# A minibinder against dihydrodipicolinate synthetase

The target was dihydrodipicolinate synthetase from Sphingobacterium. Its binding site was formed largely by loops and combined hydrophobic patches, exposed glycines and several acidic side chains.

Target sequence: MKRLDNAKKELLFAGGVFPANPLCLDEHRQLDEEGQRLLTKYYVASGADGIAIGVHSTQFEIRLPEHNLLEDVFRITSEVVDSCELDRPFIKIAGIVGSTEQAVSEARLAVEYGYDMGLLSMGGLQNLTEEQILKRTEAVSQVIPVFGFYLQPSVGGRVFSYDFWAKFVNIDNVIAIKCASFNRYQTLDVVRAIANSPRRNDIALYTGNDDNIVADLMSIYRFNVNGQERTVEFKGGLLGHWAVWTSKAVELLKLVKDFKANPTYEKWTHLQVLNNQTTDANAALFDVAHDFHGCIPGIHEVLHRQGLMKGIWCLNPDETLSEGQSEELTRIQYDYPLLNDDGFVADFLKQNN

Starting minibinder, 92 residues: SDDEELLAELNELMAAINELGEELKEADDEEAEEIVEELRELAEEYNAKLKEYRKGSNVSVSFTIIPKKNGGSGYTVYLLIKFRGEAIFLIF

In silico complex, binder last:
Amino acid sequence: MKRLDNAKKELLFAGGVFPANPLCLDEHRQLDEEGQRLLTKYYVASGADGIAIGVHSTQFEIRLPEHNLLEDVFRITSEVVDSCELDRPFIKIAGIVGSTEQAVSEARLAVEYGYDMGLLSMGGLQNLTEEQILKRTEAVSQVIPVFGFYLQPSVGGRVFSYDFWAKFVNIDNVIAIKCASFNRYQTLDVVRAIANSPRRNDIALYTGNDDNIVADLMSIYRFNVNGQERTVEFKGGLLGHWAVWTSKAVELLKLVKDFKANPTYEKWTHLQVLNNQTTDANAALFDVAHDFHGCIPGIHEVLHRQGLMKGIWCLNPDETLSEGQSEELTRIQYDYPLLNDDGFVADFLKQNN
Amino acid sequence: SDDEELLAELNELMAAINELGEELKEADDEEAEEIVEELRELAEEYNAKLKEYRKGSNVSVSFTIIPKKNGGSGYTVYLLIKFRGEAIFLIF
Repeated sequence: MKRLDNAKKELLFAGGVFPANPLCLDEHRQLDEEGQRLLTKYYVASGADGIAIGVHSTQFEIRLPEHNLLEDVFRITSEVVDSCELDRPFIKIAGIVGSTEQAVSEARLAVEYGYDMGLLSMGGLQNLTEEQILKRTEAVSQVIPVFGFYLQPSVGGRVFSYDFWAKFVNIDNVIAIKCASFNRYQTLDVVRAIANSPRRNDIALYTGNDDNIVADLMSIYRFNVNGQERTVEFKGGLLGHWAVWTSKAVELLKLVKDFKANPTYEKWTHLQVLNNQTTDANAALFDVAHDFHGCIPGIHEVLHRQGLMKGIWCLNPDETLSEGQSEELTRIQYDYPLLNDDGFVADFLKQNN
Repeated sequence: SDDEELLAELNELMAAINELGEELKEADDEEAEEIVEELRELAEEYNAKLKEYRKGSNVSVSFTIIPKKNGGSGYTVYLLIKFRGEAIFLIF
């Protein structure tokens, strides 16, 4: 059973930026290993607190036998992080999917390549009871520290009861939960389960709501638990949106932390503006107007424009930018200069090419 | 509402797919052939219902079947369903 190192645990609970890593391909839709290594170095140089690989942004098709890329992306990403010889903690997070047997196999593979945590997807398991899903979580937690993941029902997740979350947070090697429910009531079930748990100080709450990033980070949840006030807050994010403009995501989290430590009206006003700008930028990036058809290509397009990726190819050739999406990406780049890290990327590329 | 009924049907289809996938793991060759055909039909039905539920949504269903290696009987089935910037991945 792998445990999270104390320095990395301190980082996780202090709150971090965790980009969900995309997959770098060439024009033949083959893995661009050199590009993948460069992109990983960009996330490290940007000041991210870790990375997540083998997740939705990496494209789940990497697991299909015609591609068979999961082990390669785990290896390459881990090698790059290790080669940086960082003198600060940095958390490597592996995406973990499927039934118990598959999930345990992926967790063992992740541990073999030096990953610190597994982001444990619960999608597609509608035939299992809540008790069976808790047993699945326990089984994975015996291999690797678990980063829980609440996925909304409309995209293959399911609604879990408060009682489920109350039991989930008490699993010993569960250390964090990514909330991507896109539903405030469902988020409150997780938050309240944490607040009422003897393990409340051992579970780091993270946002996965790409449409509500700043608002989530600013949220404060308070409860009266047996006569004592208990507060729960999002520590940081594990986000597809943060695969781009990552140095500005790091700056944003610092602004939130500074506001919480030293509040002023001016800081609050600034964060309120950034909240709406970030959501509008996400609408272009993820292609909300076309029901997210261009979500992955949108991430690739930003990185391609910056010179971090050779093209925008996806493993599924039908995943392309939607009509008008390129123009929307140009609009938000012009409209919201505070969100853009082009200058940082240009300097990074000069030093690493 | 129509949307609530369609979501309920989608959840039932997903549950049925998962149950057949678990049965596939223990099936003999003859049972495996029948289960794979049923899985193919359910995957097609799921895809059709998902398109109806999301009206104009870009949906992809990948259904890949591989015979088990080196004299093993049966099949391994990969099911990937993608829509709305999300995905489900199952292996049986």

All structures and binding outcomes described here were computational predictions, not measurements. Each mutant was compared with the working design, the best sequence up to that point. Swaps always refer to binder positions.

## The third strand and its surroundings

The first mutant, E to Y at position 86 with I to L at position 91, was predicted to bind worse. In the binder's third strand, E86 had rested against target L151 and V155, and I91 against target Q102. The mutant could not be placed reliably, leaving the cause unresolved.

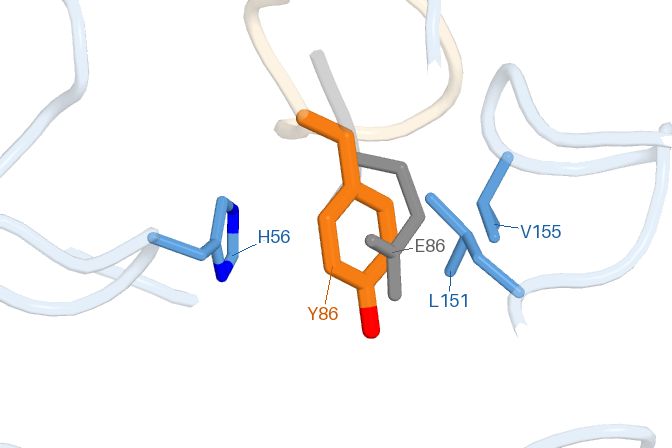
E to Y at position 86 near target H56, L151 and V155, with the old side chain gray, the new orange and target residues blue. Here and below, any dashes link polar atoms that lie close in one sampled model; the discussion ignores those that don't recur across predictions.

Swapping E to W at position 19 and A to I at position 87 was predicted to weaken binding. Binder E19, in the first helix, had only grazed target N127, whereas binder A87 lay against target F60. No dependable pose emerged, but branched isoleucine may have crowded a space suited to a methyl group.

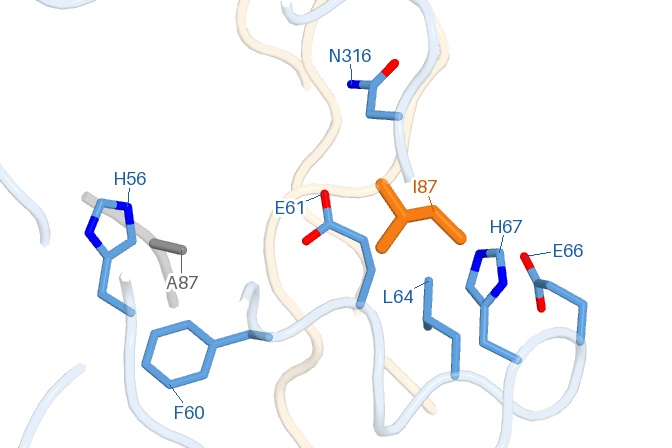
A to I at position 87, overlaid on the earlier pose beside target H56, F60 and E61.

T to Y at position 64, with L to S at position 90, was predicted to be damaging. The first-strand threonine had brushed target P65 and E66, and the third-strand leucine had covered target G124. Added bulk or lost hydrophobic cover could have been responsible, although the mutant's placement was uncertain.

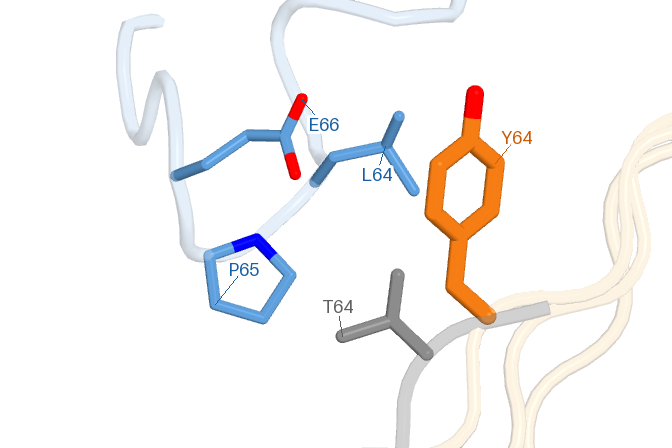
T to Y at position 64 near target L64, P65 and E66.

## The loop at position 58 and the strands

Combining N to L at position 58 with A to I at position 87 was predicted to diminish binding. The loop asparagine had scarcely reached target H293. Again no clear pose formed, and the recurrence of isoleucine suggested that the alanine against target F60 was sensitive to replacement.

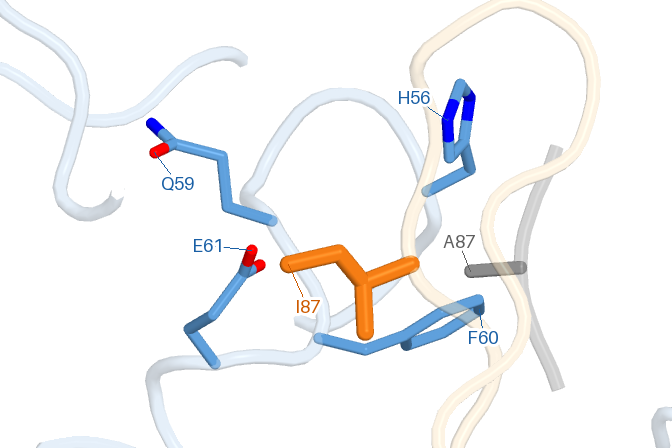
A to I at position 87, overlaid on the earlier pose among target H56, Q59, F60 and E61.

A mutant carrying N to M at position 58 and K to A at position 82 was predicted to bind worse. From the second strand, binder K82 had formed salt bridges with target E61 and E319. Alanine could not supply that charge, a plausible explanation that the unreliable pose left unconfirmed.

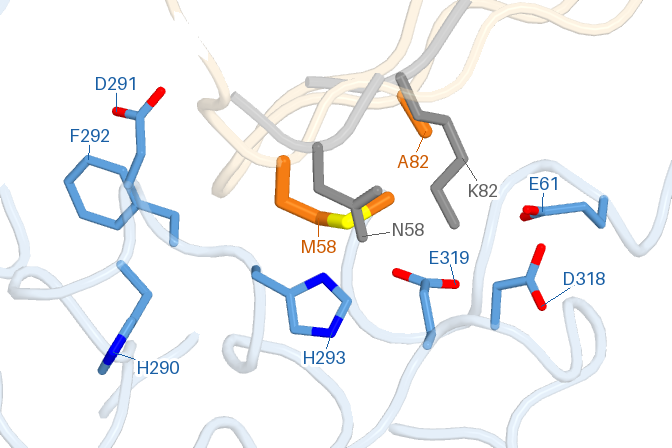
N to M at position 58 and K to A at position 82, overlaid on the earlier pose near target E61, H293 and E319.

N to L at position 58, paired with E to D at position 86, was predicted to strengthen binding. The binder shifted, and its L58 met target F292 and made a backbone hydrogen bond with target D291. The shorter acid at position 86 left target V155, kept L151, reached F149 and hydrogen-bonded to S121. Elsewhere, binder T64 gained a hydrogen bond to target E66, while binder N18 and S57 lost theirs to target G124 and D291. Neither swap could be credited alone, and both entered the working design.

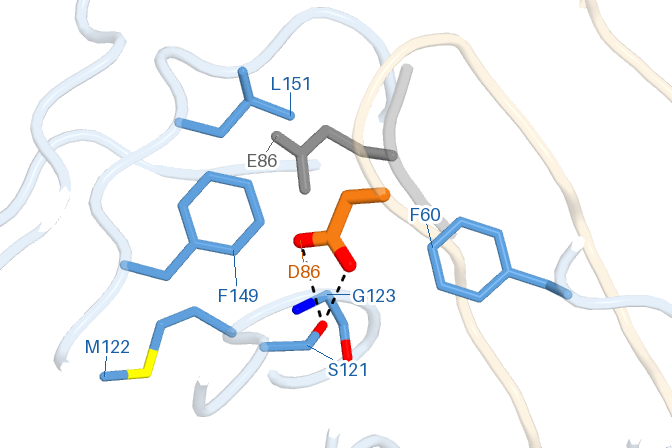
E to D at position 86 near target S121, F149 and L151, with the old binder overlaid on the new pose.

## The helices and the third strand

L to F at position 7 with A to L at position 87 was predicted to be severely damaging. Binder L7, in the first helix, had made no lasting target contact. Suspicion therefore fell on the larger side chain facing target F60, though there was no trustworthy pose to inspect.

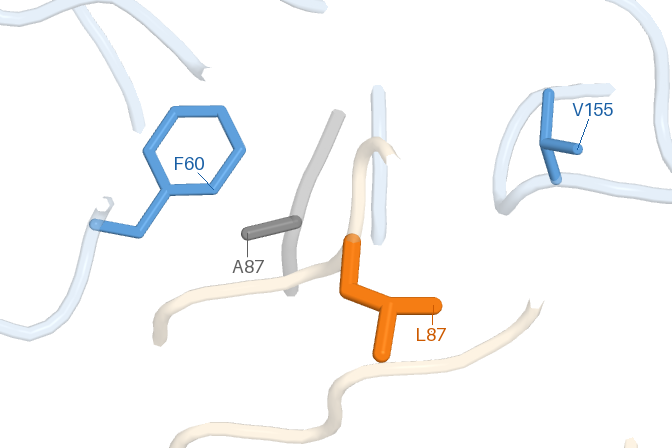
A to L at position 87 beside target F60 and V155.

With Y to D at position 53 and A to Q at position 87, the next mutant was predicted to bind far worse. The second-helix tyrosine had leaned on target S154, and the mutant found no convincing orientation. Losing that ring may have mattered, as may pressing a longer, polar side chain against target F60.

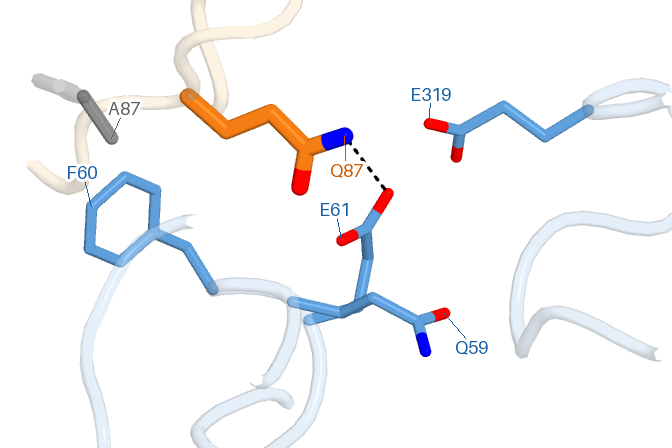
A to Q at position 87 near target Q59, F60 and E61.

Swapping R to T at position 54 and I to R at position 91 was predicted to boost binding greatly. In the second helix, threonine gave up the arginine's contacts with target S154 and V155. The long side chain of binder R91 settled against target Q102, which isoleucine had by then only skimmed.

The pose moved again, restoring the hydrogen bonds from binder N18 to the target G124 backbone and from binder S57 to target D291, while breaking that from binder T64 to target E66. The benefit may have come from this reseating as much as from either side chain. Both swaps were kept.

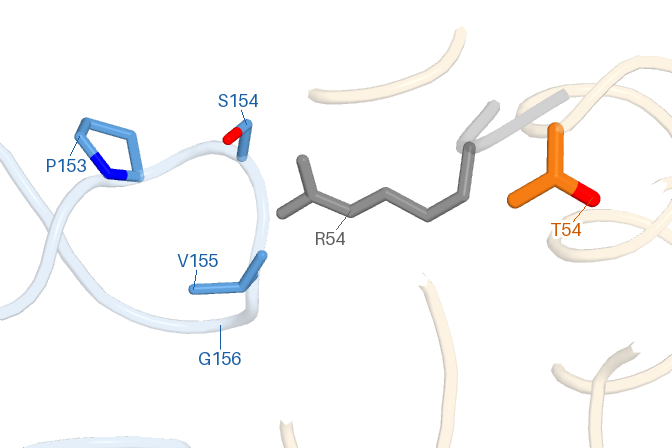
R to T at position 54 beside target P153, S154, V155 and G156.

## The loops and the face of the sheet

L to V at position 58 plus R to N at position 84 was predicted to weaken binding sharply. Valine lost the leucine's contact, now with target H293. Asparagine touched target F292 but surrendered the loop arginine's salt bridge to target D291, and binder S57 no longer packed against that aspartate. Together the swaps appeared to loosen the hold on this target loop.

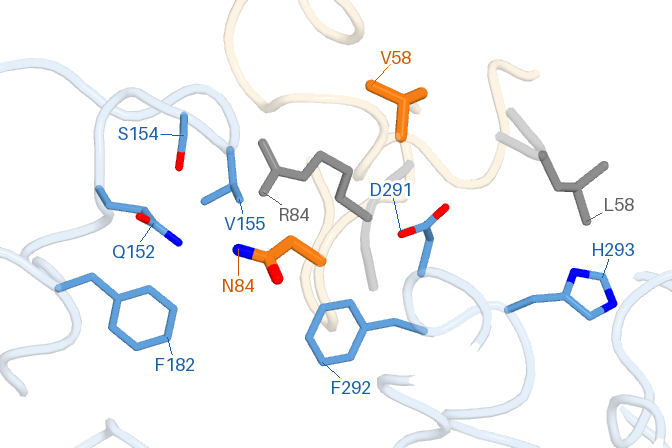
R to N at position 84 and L to V at position 58 near target D291, F292 and H293.

The mutant with Y to R at position 78 and A to V at position 87 was predicted to bind much worse. The second-strand tyrosine had covered target L64 and P65, a nonpolar patch suited to an aromatic ring. With no reliable pose, its loss could not be separated from another enlargement at position 87.

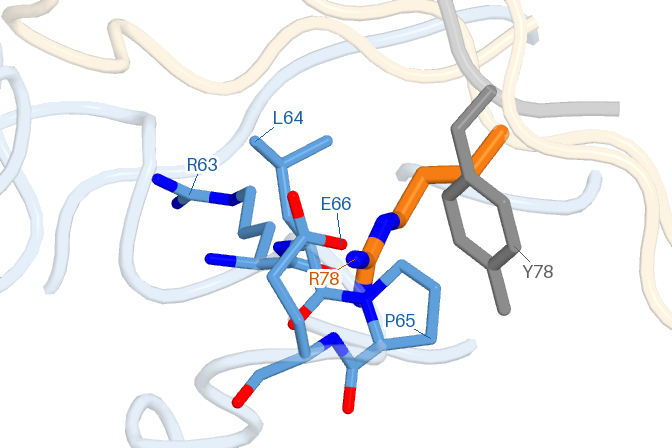
Y to R at position 78, overlaid on the earlier pose beside target R63, L64, P65 and E66.

T to V at position 64 and D to Y at position 86 were together predicted to be tolerated, with binding about unchanged. Valine, like threonine, hardly met target P65 and E66. Aspartate had contacted target V155 in the current pose, and tyrosine added H56, F60, F149 and L151. The broader packing brought no evident gain, and the working design stood.

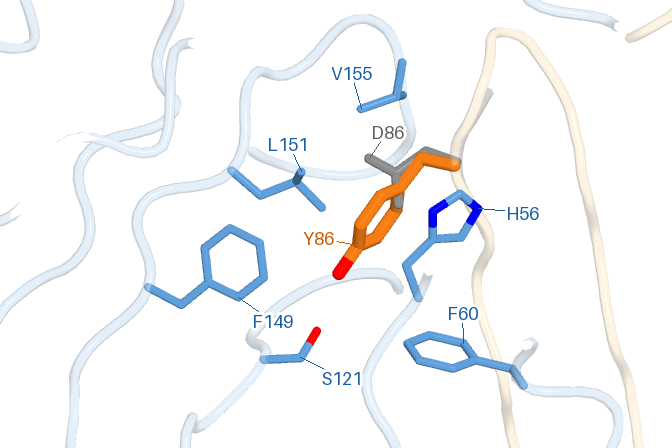
D to Y at position 86 among target H56, F60, F149, L151 and V155.

Pairing I to A at position 66 with D to Y at position 86 was predicted to be advantageous. Alanine in the first strand preserved the contact with target P65, while tyrosine reached beyond target V155 to H56, F149 and L151. That largely aromatic and aliphatic pocket seemed to suit a ring. Yet tyrosine had not helped in earlier combinations, so its value probably depended on context. Both swaps were carried forward.

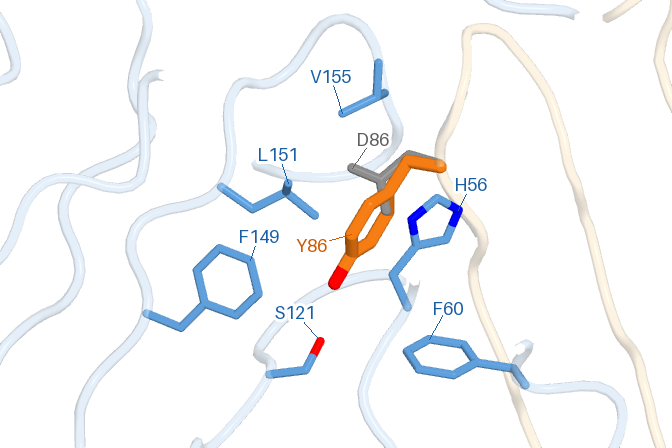
D to Y at position 86 near target H56, F149, L151 and V155.

## The first helix

A to D at position 15 with N to S at position 18 was predicted to diminish binding substantially. Both positions still touched target N127, but the shorter serine lost asparagine's hydrogen bond to the target G124 backbone. Binder N11 and M14 also lost contacts with target Q126, and binder L80 with target L64. The added charge, the shortened reach or both may have unsettled the helix.

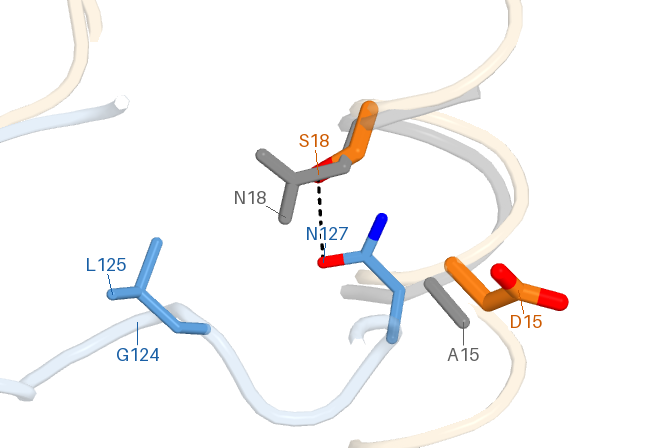
N to S at position 18 and A to D at position 15 beside target G124, L125 and N127.

## Around the target's glutamates

Swapping S to K at position 62 and T to I at position 64 was predicted to make little difference. In the first strand, serine had barely reached target L64, whereas lysine lay against it and formed a salt bridge with target E66. Position 64 exchanged target P65 for L64, and binder L80 lost contact with target F60. Gains and losses may have cancelled, and neither swap was kept.

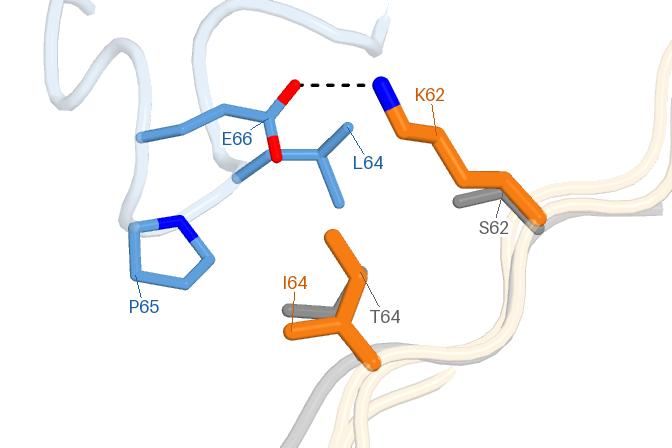
T to I at position 64 and S to K at position 62 near target L64, P65 and E66.

L to S at position 58 with K to R at position 82 was predicted to be tolerated, without net benefit. Serine kept the contact with target H293 and added a hydrogen bond. Arginine preserved the salt bridges to target E61 and E319 and hydrogen-bonded to H56, suggesting that either positive side chain could serve. Binder S60 gained a hydrogen bond to target N316, but binder N11 lost its bond to target Q126 and binder A87 left target F60. The working design was retained.

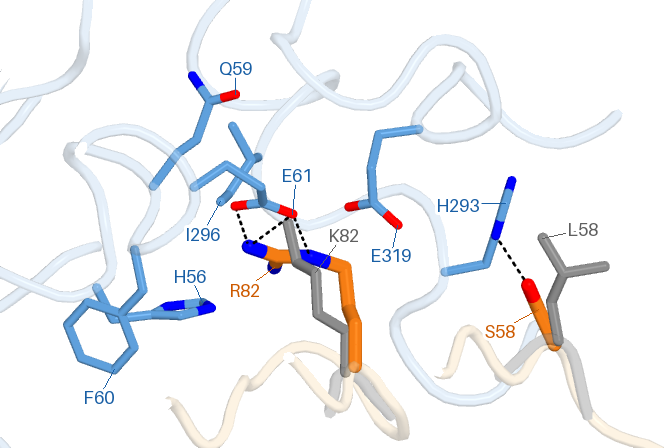
K to R at position 82 and L to S at position 58 near target H56, E61, H293 and E319.

## The assembled interface

The best design carried T54, L58, A66, Y86 and R91. It was predicted to bind far better than the starting sequence, through a confidently modelled interface.

Final sequence: SDDEELLAELNELMAAINELGEELKEADDEEAEEIVEELRELAEEYNAKLKEYTKGSLVSVSFTIAPKKNGGSGYTVYLLIKFRGYAIFLRF

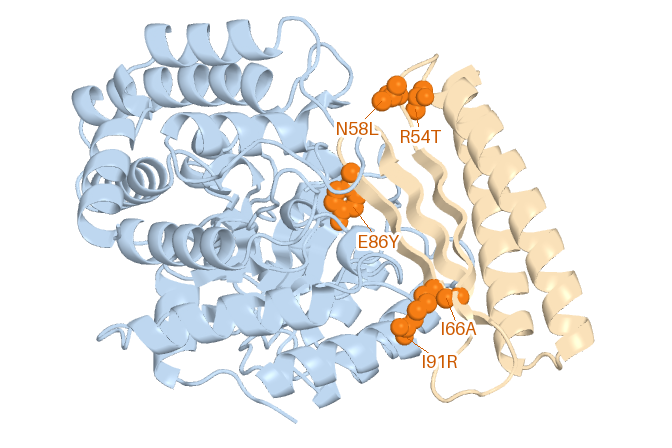
The final complex, with the target pale blue, the binder pale orange and side chains differing from the start as orange spheres.

The predictions favored a binder sheet that laid aromatic and aliphatic side chains, at Y78, L80 and F89, across target F60, L64 and P65. Positive charges complemented this surface: lysine or arginine at position 82 for target E61 and E319, and arginine at position 84 for target D291. In the first helix, binder N18 reached the target G124 backbone.

The predicted gains all came in pairs: L58 with D86, T54 with R91, and then A66 with Y86. Extra contacts alone did not guarantee improvement. The predictions argued against combinations that removed the positive charge at position 82 or 84, replaced binder Y78 or shortened binder N18. Most consistently, they favored a small alanine at position 87 against target F60: every mutant with valine, isoleucine, leucine or glutamine there was predicted to bind worse, although each also carried a second swap.